Editing a nanobody against a helix-turn-helix regulator

A tyrosine, with its broad ring and polar tip, stood out among the valine, isoleucine and leucine side chains on one helix of the target, a helix-turn-helix transcriptional regulator from Caldilineaceae. The site also took in a stretch of loop and a pair of aspartates near the end of the chain. The binder was a nanobody of 126 residues. All structures and binding changes described here were computed, and none was checked by measurement.

Target sequence: MVAEPEMLEDIRDYDDARQRLAAGEEVVPSQVVYAILDGENPLRVWREHRHLTQQELADRAGISKPYLSQLEAGKRTGTTDVLARLAETLNLTIDDIVR

Starting nanobody: QVQLQESGGGLVQAGGSLRLSCAASERSSSIYYWGWFRQGPGKEREFAAAIRISSPKLYYADSVKGRFTISRDNDKNTVYLQMNSLKPDDTAVYYCAASRNGSILLLYSARGYYYWGQGTQVTVSS

Predicted structure:
């Protein structure tokens, strides 16, 4: 009798799953989700979760601090390019930082 | 059209482990959140865990965090739920579900999920 192929598939499945975890999957704390559900601005919630000040995030994203402050307050809508740079800096996608 | 098929449910003693699988019939670029809800006896269907596909983020209900681990195999188009340290309160029908939008506002709500499996029973005896 030959060895069952299902054992070989199981080993491969384990290795694939482990490699994806090593690629930096992030567990999002429920506090982040609850803050956004409660109406806090997603961009501000994520910035604070990353332990960044407005100045630090603005500098890294190549925008001014006053502009970032207006985005977080909902007083301005960012362009797709600006939102993409902010998301990339925070290691997120645009969907994470918009409502 | 995406169809979801769960497997891996069963009877287990408290403290035990089970791994649930959910295979999707085809890849879909419109799936954003893919994960699990559960419905215990006499209870409402509640969120358990999900993966956001595009920039992988993992989300857990507080009641399962630290005991359950969600993962995905892209090549097999399958999501897994590894359930460890099972308790009688984990007894439920577990449903695989997938959303068609990326809004976090509906992450915890069954209303945000478009595709559903038929469910698999998990029973944890004391």

Residues were numbered sequentially along each chain, without an antibody numbering scheme. In the starting model, the binder's CDR2 loop ran alongside target residues Glu25 to Val28, while CDR3 covered target Val33, Tyr34, Ile36 and Leu37. Every edit was made in the binder, and each design was built from and compared with the parent sequence, meaning the best one up to that point.

1. The first design combined p.Ser54Gly in CDR2 with p.Leu107Arg in CDR3. Ser54 had only grazed target Thr93, and Leu107 had rested on target Val33. In comparison to the parent sequence, this binder showed a large predicted loss of affinity. No reliable pose emerged, so the new contacts were unknown. Arginine probably suited the valine poorly, since a charge pressed against hydrocarbon loses water and gains no partner, but the glycine could also have contributed.

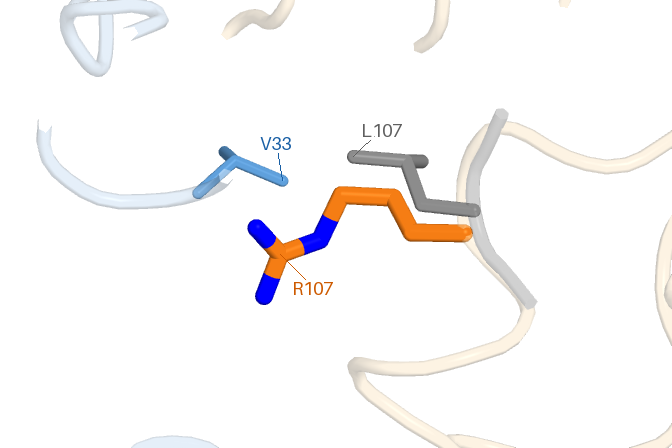
The p.Leu107Arg edit beside target Val33, laid onto the parent pose, with the old side chain gray, the new one orange and target residues blue. These views use one predicted model apiece and draw its polar contacts as dashes; the text follows the consensus of the predictions, so the two can differ.

2. The edits were p.Pro56Asn and p.Tyr108Ile. Pro56 in CDR2 had touched target Glu25 and made a backbone hydrogen bond with Glu26, while Tyr108 in CDR3 had spanned target Val33, Tyr34 and Leu37. Together, the edits were predicted to weaken binding greatly. The complex could not be modelled with confidence. Losing proline may have loosened the loop, and isoleucine, although hydrophobic, may have lacked the reach of a ring.

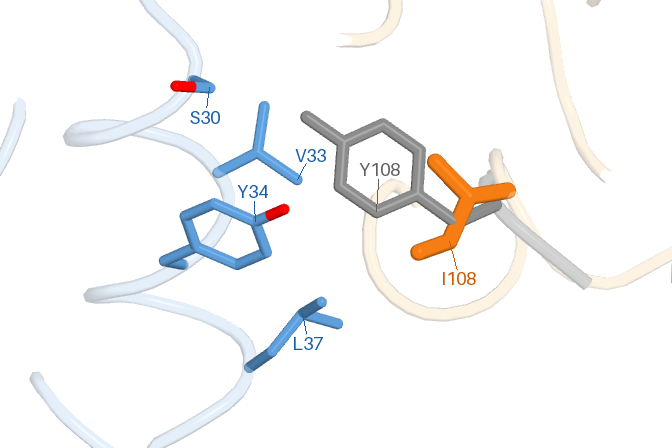
The p.Tyr108Ile edit on the parent pose, with target Ser30, Val33, Tyr34 and Leu37.

3. The same positions received p.Pro56His and p.Tyr108Phe, replacing the proline beside target Glu25 and Glu26 and the tyrosine on the target helix. This variant was predicted to be a worse binder than the parent sequence. Phe108 kept the contacts with target Val33, Tyr34 and Leu37, whereas His56 gave up the proline's contacts and leaned on target Gln19. That pointed to the disturbed CDR2 as the likelier cause, although a cost from losing the tyrosine hydroxyl was not excluded.

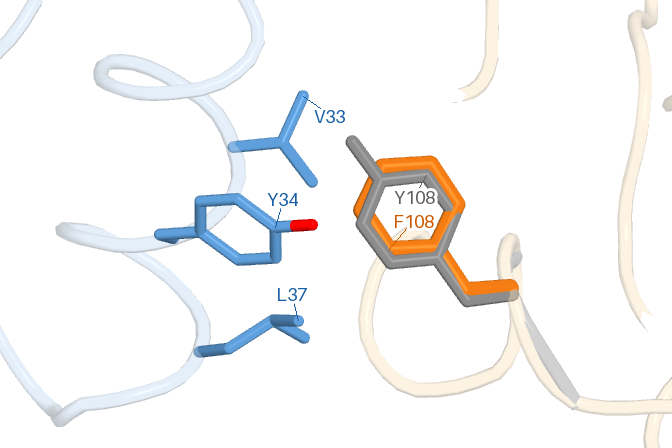
The p.Tyr108Phe edit with target Val33, Tyr34 and Leu37, the parent laid onto the new pose.

4. Both p.Pro56Gly and p.Leu58Lys fell in CDR2. Pro56 had adjoined target Glu25 and Glu26, and Leu58 had lain against target Glu25 and Val27 while its backbone hydrogen-bonded to Glu26 and Val28. The variant was dropped, as it was expected to bind far worse. It yielded no dependable pose. Backbone pairing needs a well-positioned chain, and flexible glycine together with a charge beside target Val27 plausibly unsettled it.

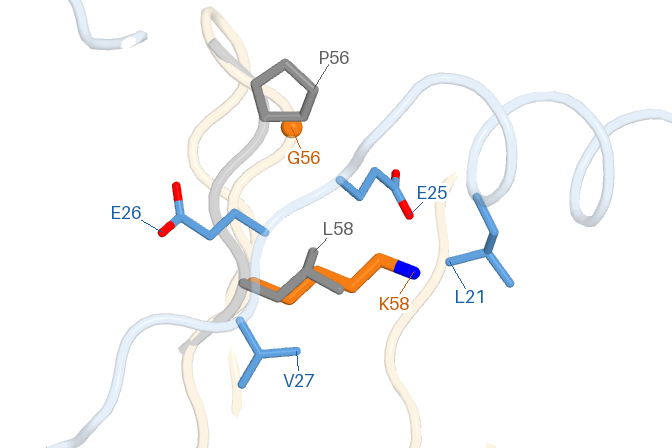
The p.Leu58Lys and p.Pro56Gly edits on the parent pose, with target Leu21, Glu25, Glu26 and Val27.

5. This design paired p.Tyr59Gln with p.Leu105Arg. Tyr59 in CDR2 had bridged target Val28 and Val33, and Leu105 in CDR3 had met target Leu37. Built from the parent sequence, it was computed to be much the weaker binder. Its position on the target was unresolved. Both edits put polar groups against nonpolar side chains, so either could have been responsible.

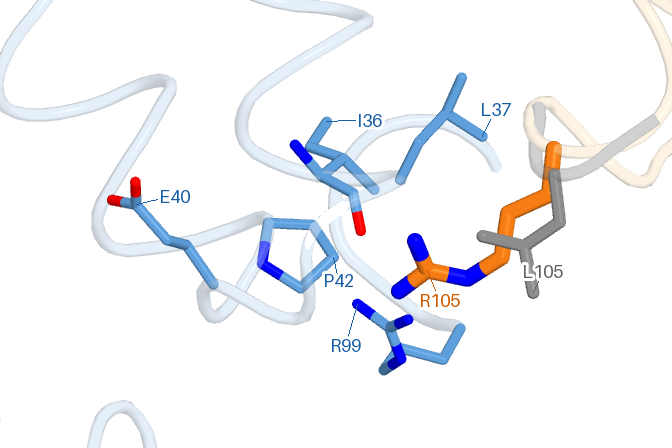
The p.Leu105Arg edit on the parent pose, near target Ile36, Leu37 and Arg99.

6. The edits were p.Arg52Lys and p.Leu105Phe. Arg52 in CDR2 had formed a hydrogen bond with target Thr93 and a salt bridge with Asp96, while Leu105 had touched target Leu37 alone. In this variant, the predicted interaction with the target was strengthened. Lys52 formed salt bridges with both target Asp95 and Asp96, and Phe105 spread across target Ile36, Leu37 and Arg99. Elsewhere, binder Asp62 gained a hydrogen bond to target Tyr34, and binder Ser55 eased away from Thr93. Keeping the positive charge while enlarging a hydrophobic contact probably helped, though neither edit could be credited alone. Both were carried forward into the new parent sequence.

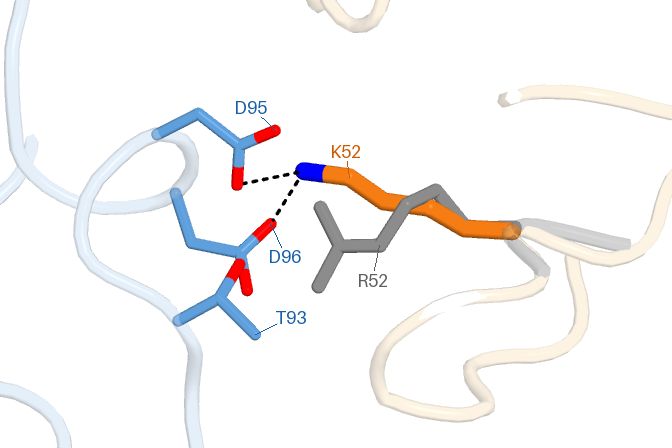
The p.Arg52Lys edit with target Thr93, Asp95 and Asp96.

7. Next came p.Lys52Asn and p.Tyr108Ser. Lys52 had paired with the target's aspartates, and Tyr108 had covered target Val33, Tyr34 and Leu37. Relative to the parent sequence, the binder carrying these edits showed a steep fall in modelled affinity. No convincing complex was obtained. Neutral asparagine cannot form a salt bridge and serine offers little packing surface, so the design probably gave up both kinds of attraction at once.

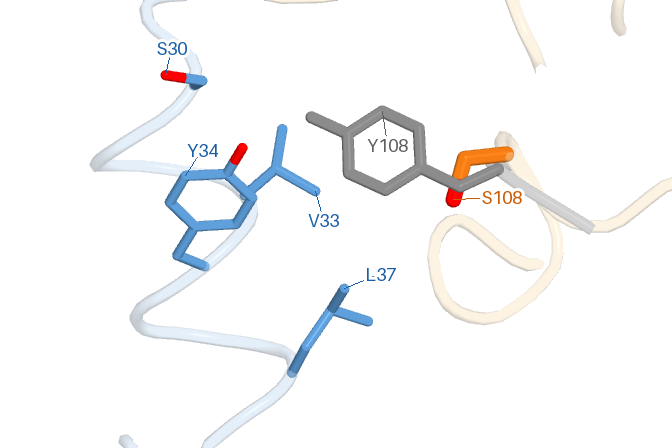
The p.Tyr108Ser edit on the parent pose, with target Ser30, Val33, Tyr34 and Leu37.

8. This design carried p.Leu58His and p.Leu107Phe. Leu58, backbone-paired with the target loop, now lay against its Glu26 and Val27, and Leu107 sat on target Val33. The pair was predicted to weaken binding severely. The model gave no trustworthy placement. Histidine may have been too polar for the valine it faced, or the rigid phenylalanine may have fitted badly.

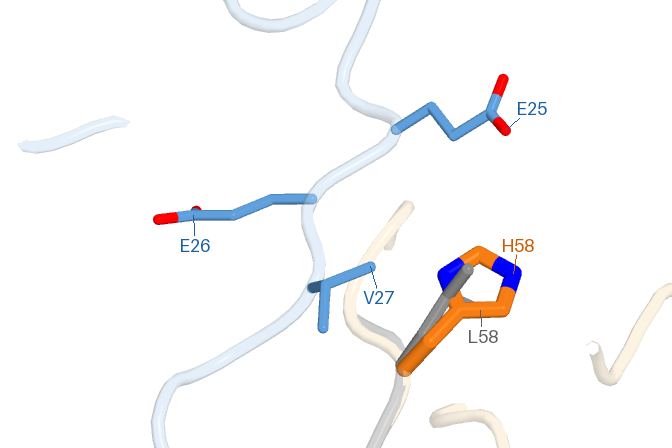
The p.Leu58His edit on the parent pose, with target Glu25, Glu26 and Val27.

9. The edits p.Tyr59Thr and p.Tyr108Trp replaced the ring touching target Val28 and Val33 and the ring touching target Val33, Tyr34 and Leu37. By prediction, this was a far worse binder than the parent sequence. Its pose remained uncertain. Threonine was probably too short to span the valines, and tryptophan may have added a problem of bulk.

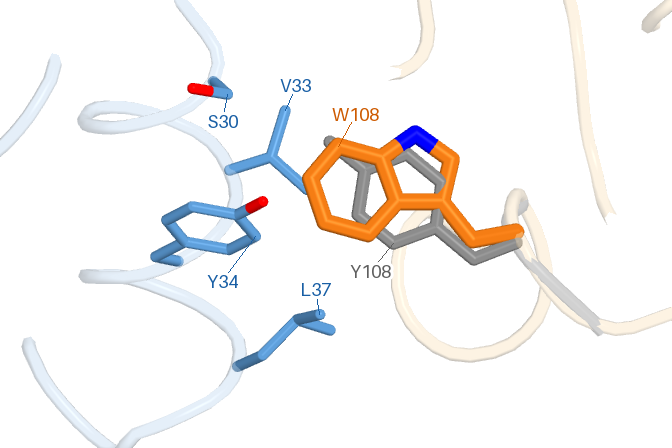
The p.Tyr108Trp edit on the parent pose, with target Ser30, Val33, Tyr34 and Leu37.

10. Here p.Leu58His was joined by p.Leu107Met, again replacing the leucines on target Val27 and Val33. The variant was set aside, with much poorer binding expected. It too lacked a credible pose. Methionine is a mild substitute for leucine, so suspicion fell on the histidine shared with design 8, although position 107 might simply have required leucine's shape.

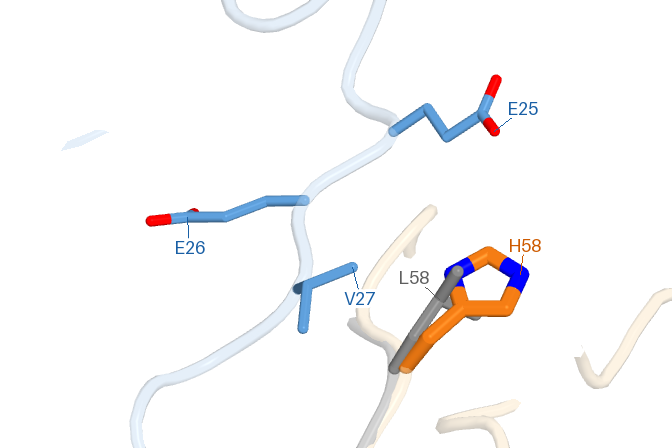
The p.Leu58His edit from design 10 on the parent pose, with target Glu25, Glu26 and Val27.

11. The neighbouring edits p.Leu58Val and p.Tyr59Lys altered the leucine paired with the target loop and the tyrosine on target Val28 and Val33. Against the parent sequence, this was predicted to be the weaker binder by a wide margin. No contacts could be assigned reliably. Valine shortened one hydrophobic side chain and lysine put a charge in place of the other, which probably undermined packing along the loop.

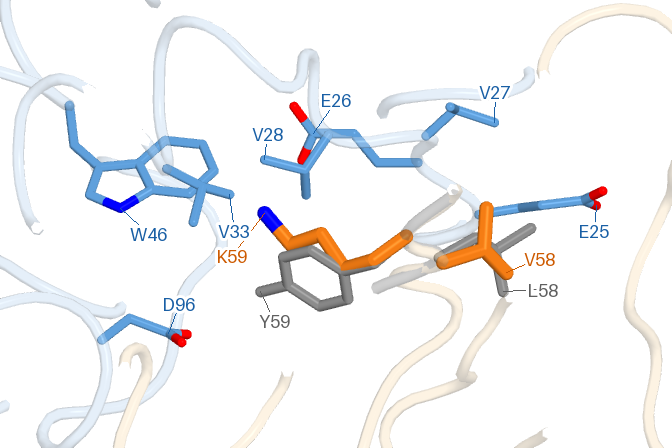
The p.Leu58Val and p.Tyr59Lys edits on the parent pose, with target residues including Glu26, Val27, Val28 and Val33.

12. The edits p.Ser54Glu and p.Ser55Gly lay in CDR2. Ser54 had brushed target Thr93, and Ser55 had made only glancing contact with target Gly24, Thr93 and Asp96. The computed interaction with the target was strengthened. Glu54 packed against Thr93, while Gly55 merely skimmed Gly24. The longer glutamate may have supplied useful surface, and glycine may have eased the turn of the loop, but their effects were not separated. Both edits entered the parent sequence.

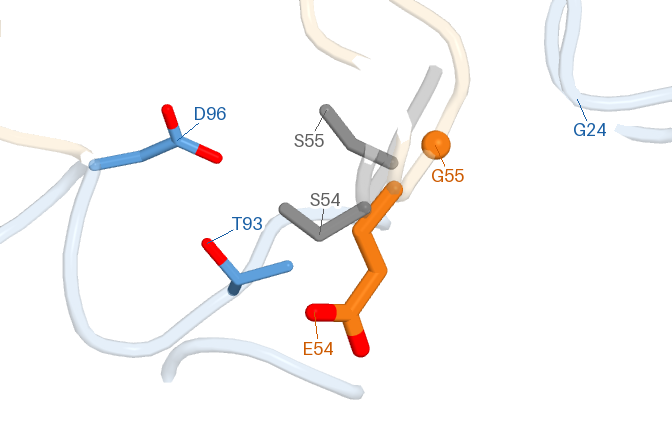
The p.Ser55Gly and p.Ser54Glu edits with target Gly24, Thr93 and Asp96.

13. This design combined p.Leu58Val with p.Ile104Tyr. Leu58 had contacted target Glu26 and Val27, and Ile104 in CDR3 had nestled against target Val33 and Ile36. Compared with the parent sequence, the binder showed a large loss of predicted affinity. It could not be placed with any certainty. Tyrosine may have crowded the helix, though Val58 had also been present in design 11 and remained a suspect.

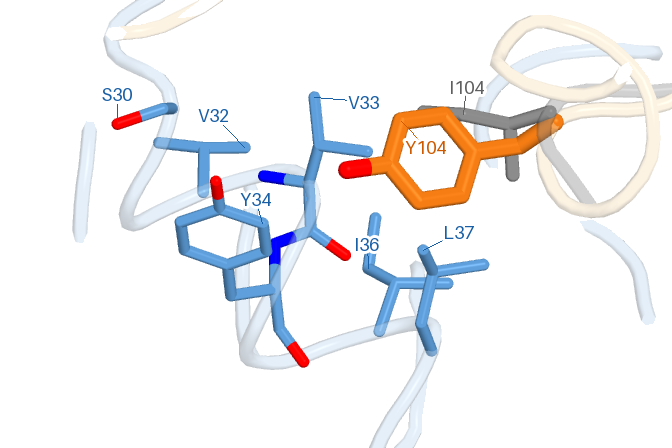
The p.Ile104Tyr edit on the parent pose, with target residues including Val33, Ile36 and Leu37.

14. Both p.Gly102Asp and p.Ile104Val lay in CDR3. Gly102 had scarcely reached target Asp95, and Ile104 had packed against target Val33 and Ile36. These edits weakened binding in the prediction. Asp102 pressed against the like charge of target Asp95, and Val104 barely reached the helix. Binder Glu54 also came near Asp95, and binder Asp62 lost its hydrogen bond to target Tyr34. Binder Lys52 regained a salt bridge to Asp95 that the parent model lacked, but repulsion and looser packing apparently outweighed it.

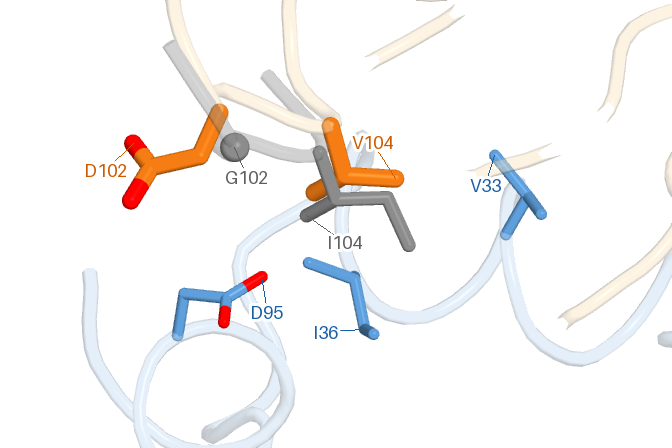
The p.Ile104Val and p.Gly102Asp edits with target Val33, Ile36 and Asp95.

15. The edits were p.Tyr32Phe and p.Tyr108Trp. Binder Tyr32 in CDR1 had lightly touched target Asp95, and Tyr108 had covered target Val33, Tyr34 and Leu37. The variant was modelled as a worse binder than the parent sequence. Phe32 remained marginal, while Trp108 kept the helix contacts and added target Ser30, so the contacts did not explain the decline. That tryptophan could be accommodated here suggested that Thr59 had done much of the damage in design 9, although the parents differed.

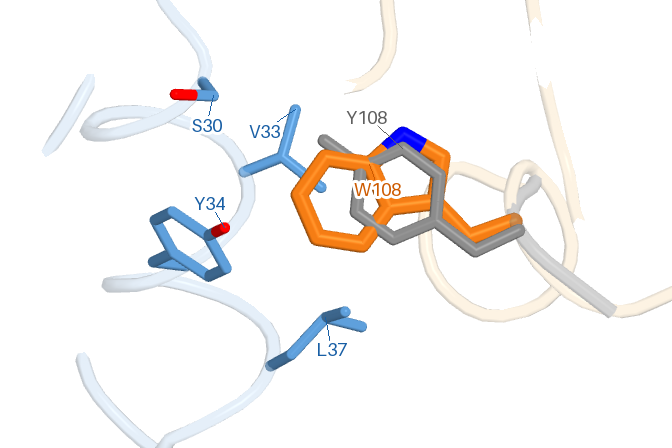
The p.Tyr108Trp edit with target Ser30, Val33, Tyr34 and Leu37.

16. This design carried p.Lys57His and p.Tyr59Ile in CDR2. Lys57 had lain on target Glu26 and Val28, near the like charge of Arg50, making a salt bridge to Glu26 and a hydrogen bond to the Asn91 backbone. Tyr59 had joined target Val28 and Val33. The variant was rejected, with binding predicted to be far worse. His57 touched target Glu26, Val28 and Trp46 but made neither polar bond, Ile59 reached only Val28, and binder Glu54 lost its packing on Thr93. The shorter side chains seemed unable to tie these parts of the site together.

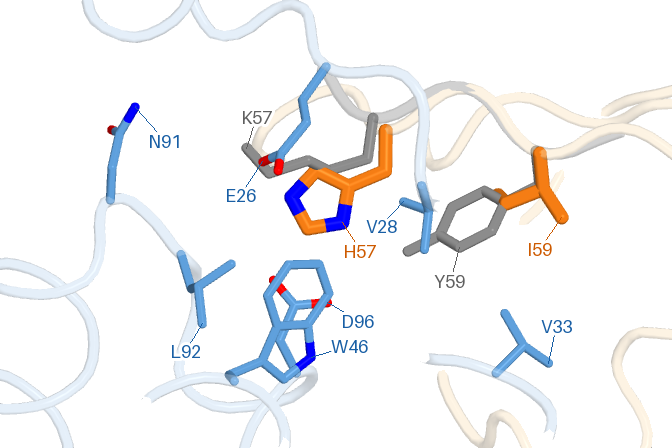
The p.Lys57His and p.Tyr59Ile edits with target residues including Glu26, Val28, Val33, Trp46 and Asn91.

17. The edits were p.Pro56Tyr and p.Tyr108Glu. Pro56 now only skirted target Gly24, Glu25 and Glu26, while Tyr108 still lay across target Val33, Tyr34 and Leu37. Derived from the parent sequence, this variant was expected to be a much weaker binder. No firm pose was found. A carboxylate was probably ill suited to the hydrophobic helix face, and proline may have mattered more for loop shape than for contact.

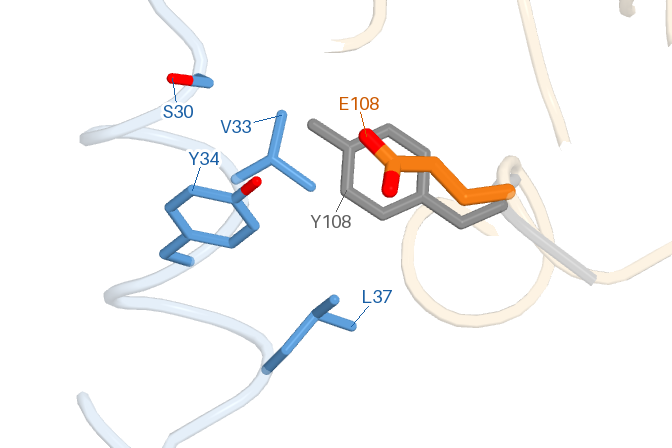
The p.Tyr108Glu edit on the parent pose, with target Ser30, Val33, Tyr34 and Leu37.

18. This design joined p.Lys57His to p.Leu107Arg. Lys57 had bonded to target Glu26 and Asn91, and Leu107 had rested on target Val33. The predicted interaction with the target was greatly weakened. The complex again resisted confident modelling. Each edit had appeared in an earlier unfavorable design, and the likely costs were a lost salt bridge and a charge against valine.

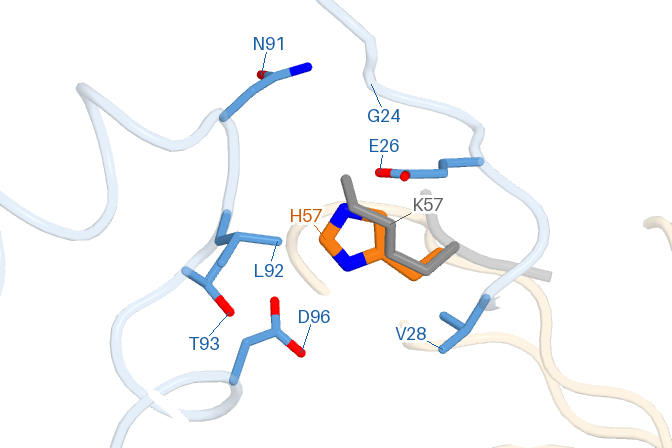
The p.Lys57His edit with target residues including Glu26, Val28 and Asn91.

The best sequence overall was design 12, carrying p.Arg52Lys, p.Ser54Glu, p.Ser55Gly and p.Leu105Phe. It was predicted to bind better than the starting nanobody, with a confidently modelled interface.

Final nanobody: QVQLQESGGGLVQAGGSLRLSCAASERSSSIYYWGWFRQGPGKEREFAAAIKIEGPKLYYADSVKGRFTISRDNDKNTVYLQMNSLKPDDTAVYYCAASRNGSIFLLYSARGYYYWGQGTQVTVSS

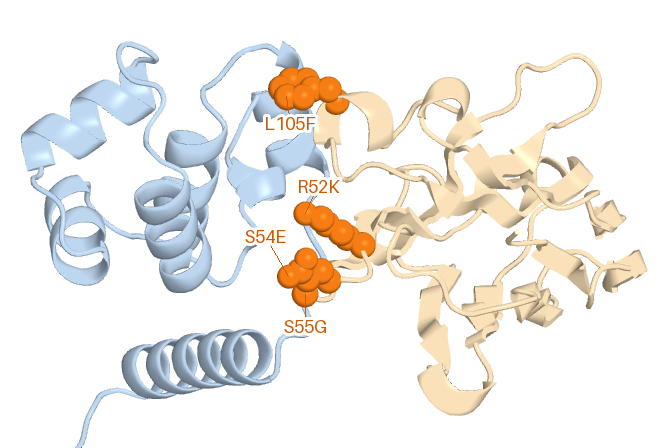
The whole final complex, with the target pale blue, the binder pale orange and side chains that differ from the start as orange spheres.

Because the edits always came in pairs, the preferences at single positions remained inferences. On the target helix, the predictions favored hydrophobic side chains of matching size: binder Ile104 and Leu107 on Val33, Phe105 across Ile36 and Leu37, and Tyr108 over Val33, Tyr34 and Leu37. Along the target loop, they favored binder Pro56, Leu58 with its backbone hydrogen bonds, and Tyr59 linking Val28 to Val33. The unedited framework residues Tyr60 and Asp62 added packing on target Val27 and hydrogen bonds to target Ser30 and Tyr34, respectively.

Around this core, the predictions favored lysine at binder position 57 for target Glu26 and Asn91, and a positive charge at 52, where lysine in the final model bonded to target Asp96 and Thr93. The lightly engaged positions 54 and 55 had room for change, with glutamate and glycine the preferred pair. The predictions disfavored charged or small polar residues on the hydrophobic patch, shorter side chains at binder positions 58, 59 and 104, replacement of Pro56, and an acid at 102 facing target Asp95.